Substitutions in an antibody Fv against a STAS domain-containing protein

Target, a STAS domain-containing protein (residues unprefixed): MTFFPTPHDLPECTLLGFPSEIDLSNADVVLVGALDVVDARRDRLRLLVLDLTRTHFMDSQGVRVIAGLRVRLPRPAQLRVAARPEGMASRVLELTGMRRDVPVYDNLAEAIES

Starting Fv (heavy and light chains prefixed H: and L:, each numbered sequentially): VH: QVQLQESGPGLVKPSETLSLTCTVSGFLIDFDDYHWVRQAPGKGLEWLGVIIAFEYTFYNTPFTSRLTISVDTSKNQFSLKLSSVTAADTAVYYCARDSLRDGIHWGQGTLVTVSS VL: EIVLTQSPDFQSVTPKEKVTITCRASQSIHKSLHWYQQKPDQSPKLLIKHASQLASGIPSRFSGSGSGTDFTLTINSLEAEDAATYYCQQSFNPKGTFGQGTKLEIK

A model of the two together, with the target as the first chain:
């Protein structure tokens, strides 16, 4: 239950809440759950915001999840990430170069508004 | 059953490009991780690189300038090219598929010898 | 760059004894550490994933423990078929590096 992403639809986007930790123990559930959210919305989806602001641990399995979502997202939908500045999720995304393809914002408000 | 098979020349001359292909059978190549790992004779495993989601590549630091990993989805294959080889590149080369759901599957390995 | 250092490099062991192999990471990798077994002329075989989770089909005499920087692979009651080289590998970042290996031989 706590491993499944939590969707929340807003007029501007769909928010997808991520768990507090992402590693090999739950990455498959996180990815499958997120893809189900994307598939259920199909062409209605214009912006998907991944909420990692409560994620305090993420290893390379989180990179696999985000990369998998990015390549499976139907056009022209956009993917954005919200993550704490100085947090592990933000650092992992910086060090792996994912920010070039997936914009990362310091908080949810910025991710939604930009 | 997922099976992986490395193929390519067993002998490569110094300064040339080593080219290997991993053919995946029993499953279509998907957005899981596809790795190359090598092992020089009598030595340990050396991770070379990975391609994630068909397009994100990460290479072991010493190989960044020489290594290219790519996918050909029409042939259900992923490939390794290692340029400017020397005798130090003589090794058994393994391909591997790391599936979040199904775990990791390894090819049987193929020996590549770099010699004049 | 994450460096994994195994200890010992080599160990000659007697059947039925308990064997302990360690892996130390150069930085905290939490539980993003896996153990592989490799027998001569064979592909590596996953034993333990995520520090302590036994892989499918692996005998219960194998166990793993640790988190952060210090990890242990334990073989309770060694069997002759366990003569092999053992590697730790990290998945903390996408560059899934291996430790240098620990070779076990039967006396």

All structures and binding outcomes here were computed, and none was measured.

1. H:Ala53Tyr replaced a small CDR-H2 residue that sat against Ala67 and Val71 on a target helix. Placed in the starting design, the first parent, it shifted predicted binding very unfavorably. The mutant could not be placed reliably, probably because a ring did not fit where a methyl group had.

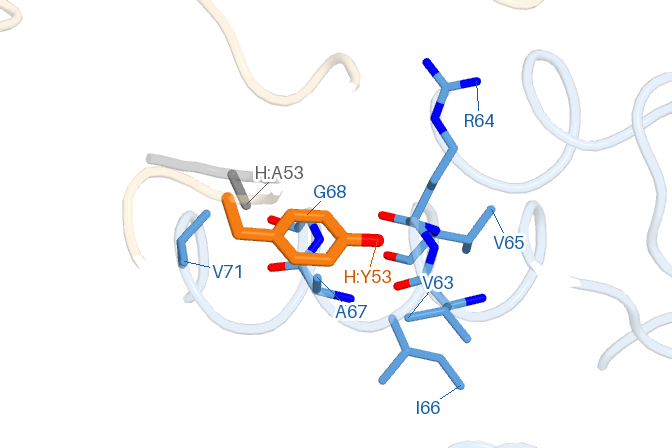
H:Ala53Tyr overlaid on the parent's pose, with the old side chain gray, the new one orange, and target residues including Ala67 and Val71 blue. These views use one predicted model apiece and draw its polar contacts as dashes; the discussion ignores those that don't recur across predictions.

2. H:Phe31Tyr added a hydroxyl to a CDR-H1 ring that touched the target's Leu31, Leu35 and Arg72. Recognition was predicted to improve, and this mutant became the parent. The tyrosine lay against Val71 and Arg72, perhaps because its polar tip suited the arginine's surroundings. Elsewhere, H:Glu55 left Val71 and came near the like-charged Asp101, while L:His50 traded its Asp23 hydrogen bond for contact with Leu24.

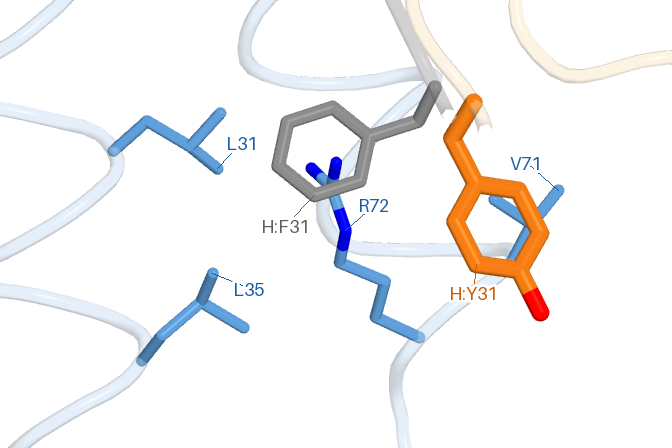
H:Phe31Tyr with the target's Leu31, Leu35, Val71 and Arg72.

3. H:Tyr31Ile came with L:Phe92Pro. The tyrosine had touched Val71 and Arg72, while the CDR-L3 phenylalanine lay against Phe57 and Met88 and shared a main-chain hydrogen bond with Ser60. Predicted binding went sharply downward, and no dependable complex emerged. Proline removes the aromatic ring and constrains the backbone, making it a plausible cause, though it was not tested alone.

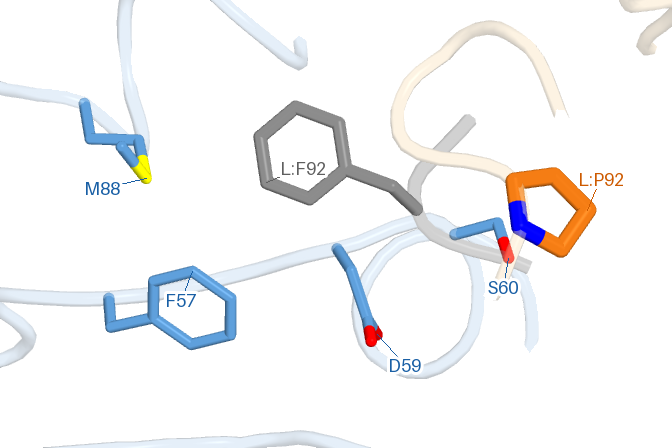
L:Phe92Pro beside Phe57, Ser60 and Met88.

4. H:Phe58Thr, H:Ser99Trp and L:Ser91Ala changed residues that, respectively, rested on Thr96, grazed Arg64 and hydrogen-bonded to Ser60. Judged against the parent, the modelled hold was far looser. The binding orientation was uncertain, but lost aromatic contact or a tryptophan crowding CDR-H3 could have been responsible.

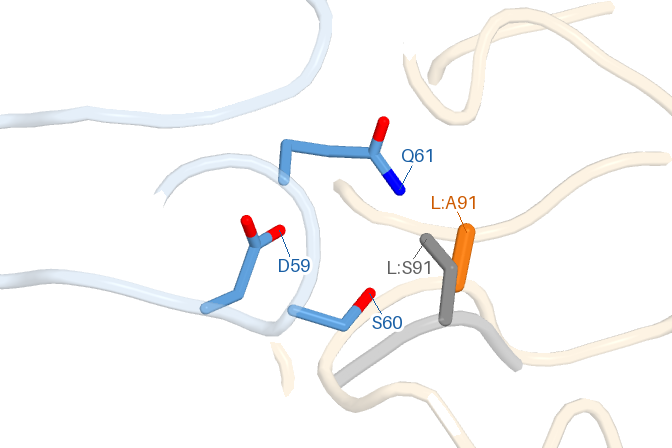
L:Ser91Ala overlaid on the parent's pose near Asp59, Ser60 and Gln61.

5. L:His34Tyr, L:Phe92Arg and L:Asn93Gln altered the ring against Phe57 and Met88, along with a histidine that brushed Leu24 and an asparagine that brushed Ser60. Together they moved predicted binding strongly for the worse. No trustworthy pose resulted. A charged arginine probably suited that hydrophobic patch poorly, although the other substitutions may have contributed.

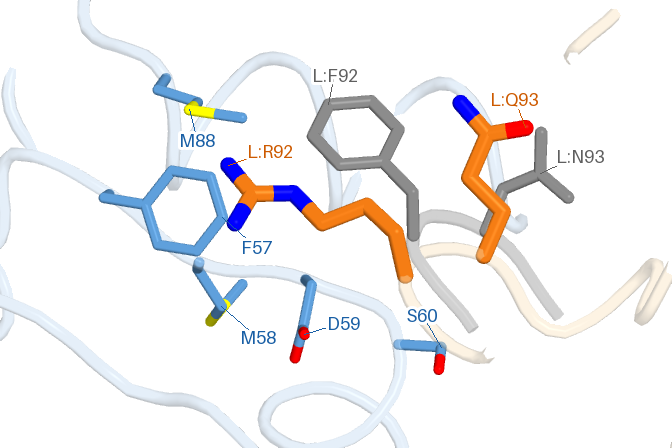
L:Phe92Arg and L:Asn93Gln overlaid on the parent's pose near Phe57, Ser60 and Met88.

6. H:Phe58Ala and L:His30Met replaced the rings that met Thr96 and Phe57, respectively. With both made, recognition was expected to deteriorate greatly. The Fv found no convincing placement. Alanine may have been too short to reach the target, and flexible methionine a poor substitute for a flat ring.

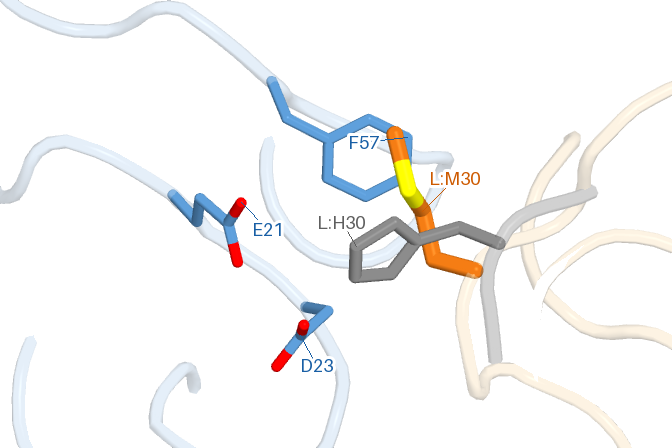
L:His30Met overlaid on the parent's pose near Glu21, Asp23 and Phe57.

7. H:Ser99Leu and L:Ser91Arg enlarged two serines, the first just reaching Arg64 and the second hydrogen-bonded to Ser60. Computed binding fell steeply. H:Leu99 made no lasting contact, and L:Arg91 still bonded to Ser60 but lost the backbone-to-backbone pairing. H:Leu100 left Ala27 and L:Phe92 left Met88, suggesting that the added bulk unseated both CDR3 loops. New salt bridges (H:Asp32 to Arg64, H:Arg101 to Asp28) and a restored hydrogen bond from L:His50 to Asp23 did not compensate.

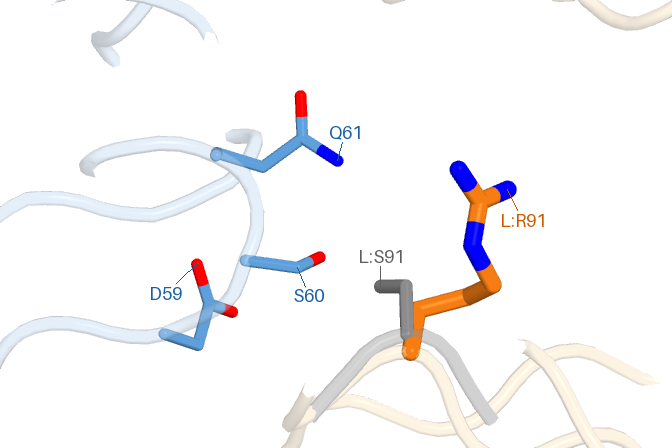
L:Ser91Arg with Asp59, Ser60 and Gln61.

8. H:Tyr56Gln replaced a CDR-H2 residue that lay across Ala67, Met98 and Asp101 and hydrogen-bonded to Arg70 and Asp101. The mutant's predicted grip was much weaker than the parent's, with no well-defined complex. Glutamine can form hydrogen bonds, but presumably lacked the reach and broad nonpolar face that this mixed surface needed.

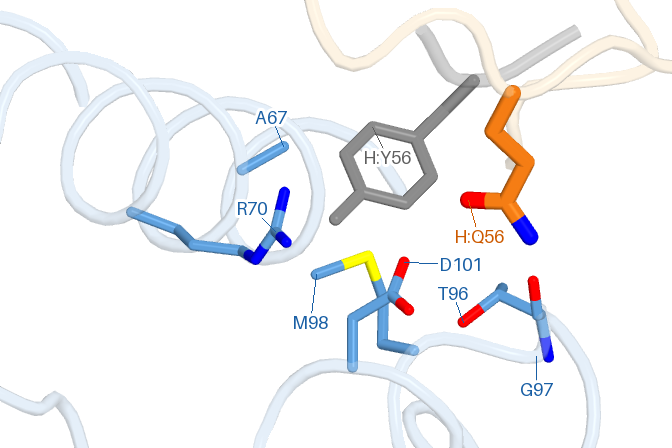
H:Tyr56Gln overlaid on the parent's pose near Ala67, Arg70, Met98 and Asp101.

9. H:Asp98Ser and H:Arg101Lys changed a CDR-H3 aspartate salt-bridged to Arg64 and an arginine that skimmed Asp28. In the parent, they produced a large unfavorable shift in predicted binding. H:Ser98 still hydrogen-bonded to Arg64, H:Lys101 had no stable contact, and H:Glu55 no longer lay close to Asp101. Losing the charge pairing with Arg64 was the likeliest cost, though the lysine's share was unknown.

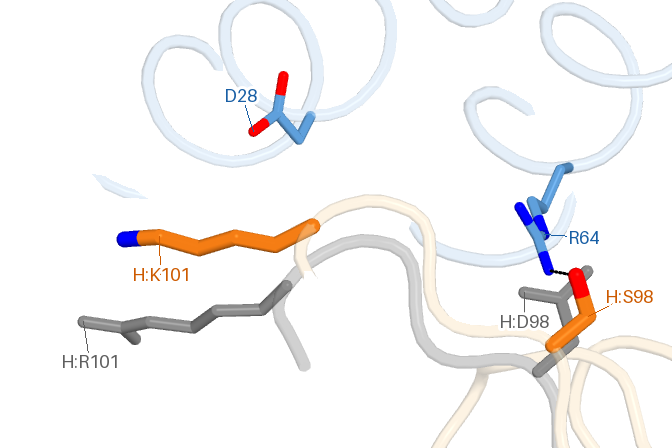
H:Asp98Ser and H:Arg101Lys with Asp28 and Arg64.

10. H:Leu100Tyr and L:Pro94Thr replaced a leucine nestled among Ala27, Asp28 and Arg64 and a proline against Ser60 and Thr96. Recognition was predicted to worsen markedly. The tyrosine kept the leucine's partners, whereas the threonine met Val63 instead of the proline's. H:Asp32 gained a salt bridge to Arg64, H:Glu55 moved from Asp101 to Val71, and L:His50 lost Leu24. A slacker CDR-L3 or an oversized ring in CDR-H3 might explain the result.

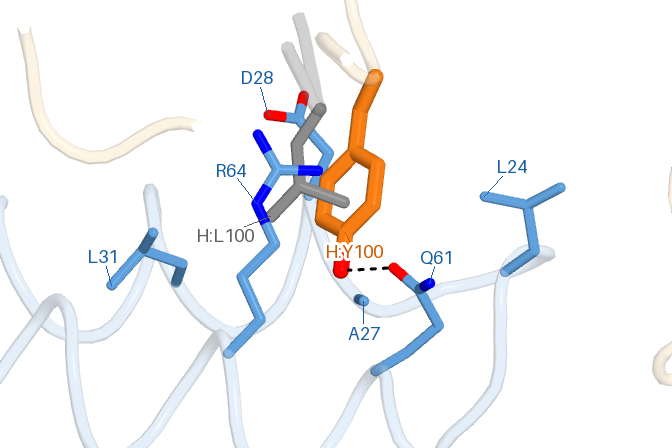
H:Leu100Tyr among Ala27, Asp28 and Arg64.

11. L:Ser32Ile, L:Ser91Tyr and L:Pro94Gln changed the serines hydrogen-bonded to Asp59 and Ser60, respectively, and the proline touching Ser60 and Thr96. The direction of modelled binding was steeply downward. No credible pose was obtained, possibly because larger side chains kept the light chain from approaching the target closely.

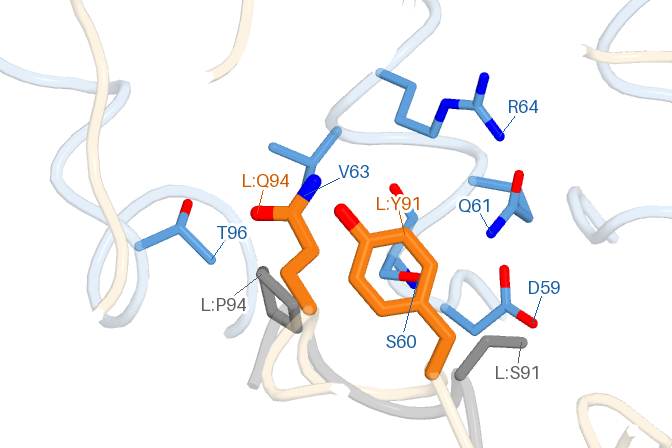
L:Pro94Gln and L:Ser91Tyr overlaid on the parent's pose near Asp59, Ser60 and Thr96.

12. H:Tyr56His put a smaller ring where tyrosine had touched Ala67 and Met98 and bonded to Arg70 and Asp101. Relative to the parent, the computed hold was far looser, and the placement was unreliable. Like glutamine, histidine probably could not cover the nonpolar surface while also reaching the charged residues.

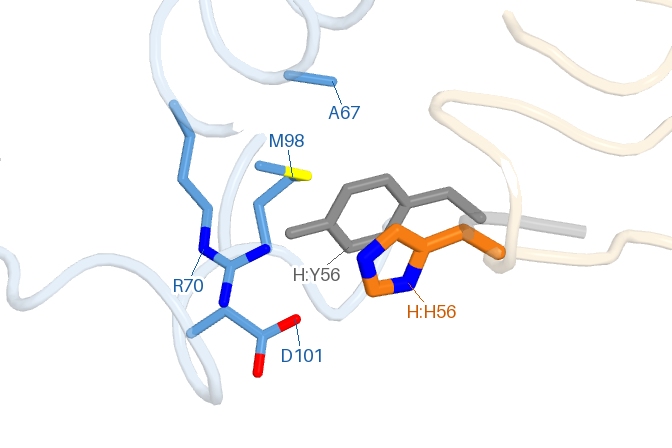
H:Tyr56His overlaid on the parent's pose near Ala67, Arg70, Met98 and Asp101.

13. L:Gln53Thr and L:Ala55Val lay in CDR-L2, where the glutamine had grazed Ser25 and the alanine had no regular target partner. They shifted predicted binding favorably, and both were carried forward. Neither new residue touched the target consistently, so the contacts did not explain the gain.

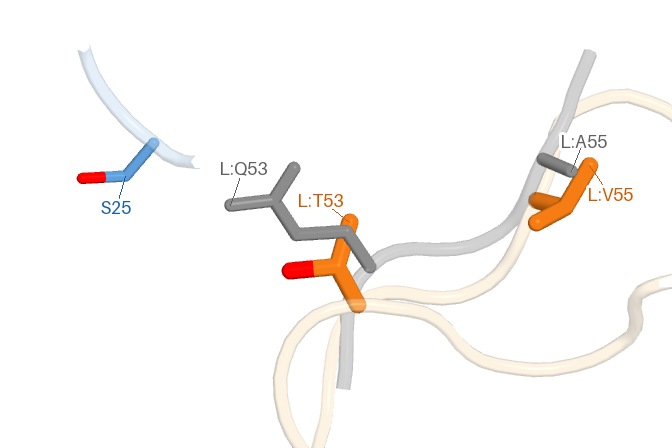
L:Gln53Thr and L:Ala55Val with Ser25.

14. H:Ala53Ile, H:Phe58His and H:Arg101Leu replaced the alanine against Ala67 and Val71, the ring on Thr96, and an arginine that rested on Val32 in this parent. Recognition was expected to deteriorate severely. The complex was poorly determined. Crowding at H:53 would agree with the earlier tyrosine mutant, but the three effects could not be separated.

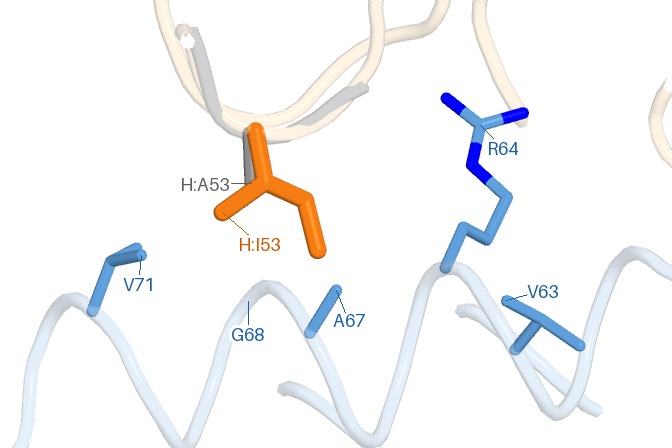
H:Ala53Ile overlaid on the parent's pose near Ala67, Gly68 and Val71.

15. H:Asp33Tyr and H:Arg101Phe put rings in place of an aspartate salt-bridged to Arg64 and the arginine on Val32. Predicted binding dropped a long way, and no orientation could be trusted. As with H:Asp98Ser, removing an acidic partner of Arg64 was a likely cause, although both mutants also changed H:Arg101.

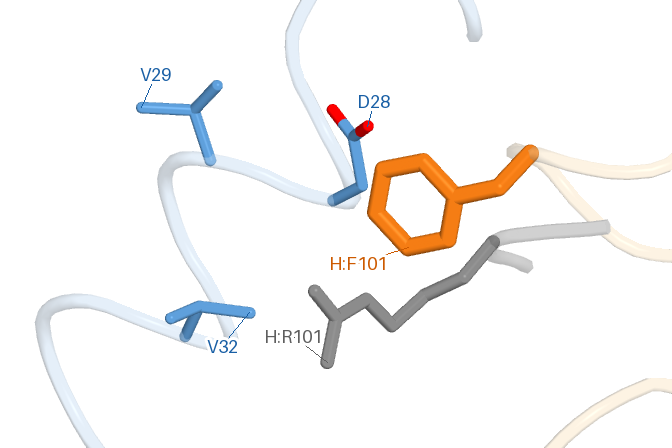
H:Arg101Phe overlaid on the parent's pose near Asp28, Val29 and Val32.

16. H:Ile29Asp, H:Tyr31Leu and H:Asp102Ser were made together. Only the tyrosine had steady contacts, in this parent touching the target's Leu31, Leu35 and Arg72 and making a backbone hydrogen bond to Arg64. The modelled hold was firmer than the parent's, and all three were kept. H:Asp29 formed a salt bridge with Arg72. H:Leu31 met the target's Leu31, Gly68 and Arg72 and retained the backbone bond, while H:Ser102 had no persistent contact. The new charge pair may have helped, but no mutant isolated it.

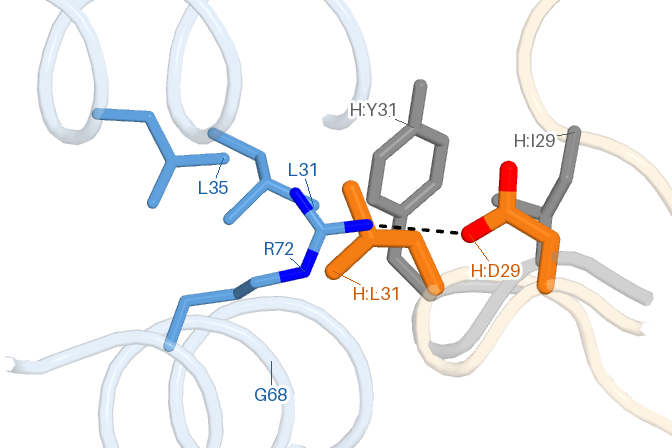
H:Tyr31Leu and H:Ile29Asp with the target's Leu31, Leu35, Gly68 and Arg72.

The best design was mutant 16, carrying H:Ile29Asp, H:Phe31Leu, H:Asp102Ser, L:Gln53Thr and L:Ala55Val relative to the start. It was predicted to bind far better than the starting Fv, with a confidently modelled interface.

Final sequence: VH: QVQLQESGPGLVKPSETLSLTCTVSGFLDDLDDYHWVRQAPGKGLEWLGVIIAFEYTFYNTPFTSRLTISVDTSKNQFSLKLSSVTAADTAVYYCARDSLRSGIHWGQGTLVTVSS VL: EIVLTQSPDFQSVTPKEKVTITCRASQSIHKSLHWYQQKPDQSPKLLIKHASTLVSGIPSRFSGSGSGTDFTLTINSLEAEDAATYYCQQSFNPKGTFGQGTKLEIK

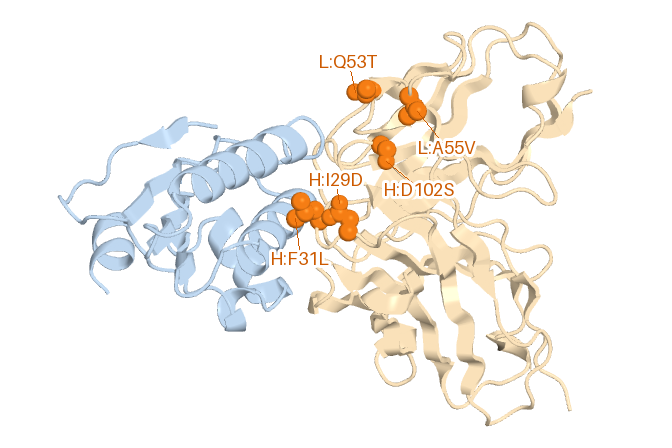
The final complex, with the target pale blue, the Fv pale orange, and side chains that differ from the start as orange spheres.

On the heavy chain, the predictions favored acidic partners for the target's helical arginines: H:Asp33 and H:Asp98 for Arg64, H:Glu55 for Arg70, and H:Asp29 and H:Asp30 for Arg72. The clearest preferences, from single substitutions, were a small alanine at H:53 and a tyrosine at H:56 that combined packing with hydrogen bonds. H:31 accommodated tyrosine or leucine, and the best design retained H:Phe58 against Thr96 and H:Leu100 against Ala27, Asp28 and Arg64.

On the light chain, they favored small polar residues at L:32 and L:91 for Asp59 and Ser60, rings at L:30 and L:92 for the patch around Phe57, and proline at L:94, although this evidence came from combined substitutions. The changes to avoid, on these predictions, were added bulk at H:53 or L:91, loss of the contacting aromatic rings, and removal of negative charge around Arg64.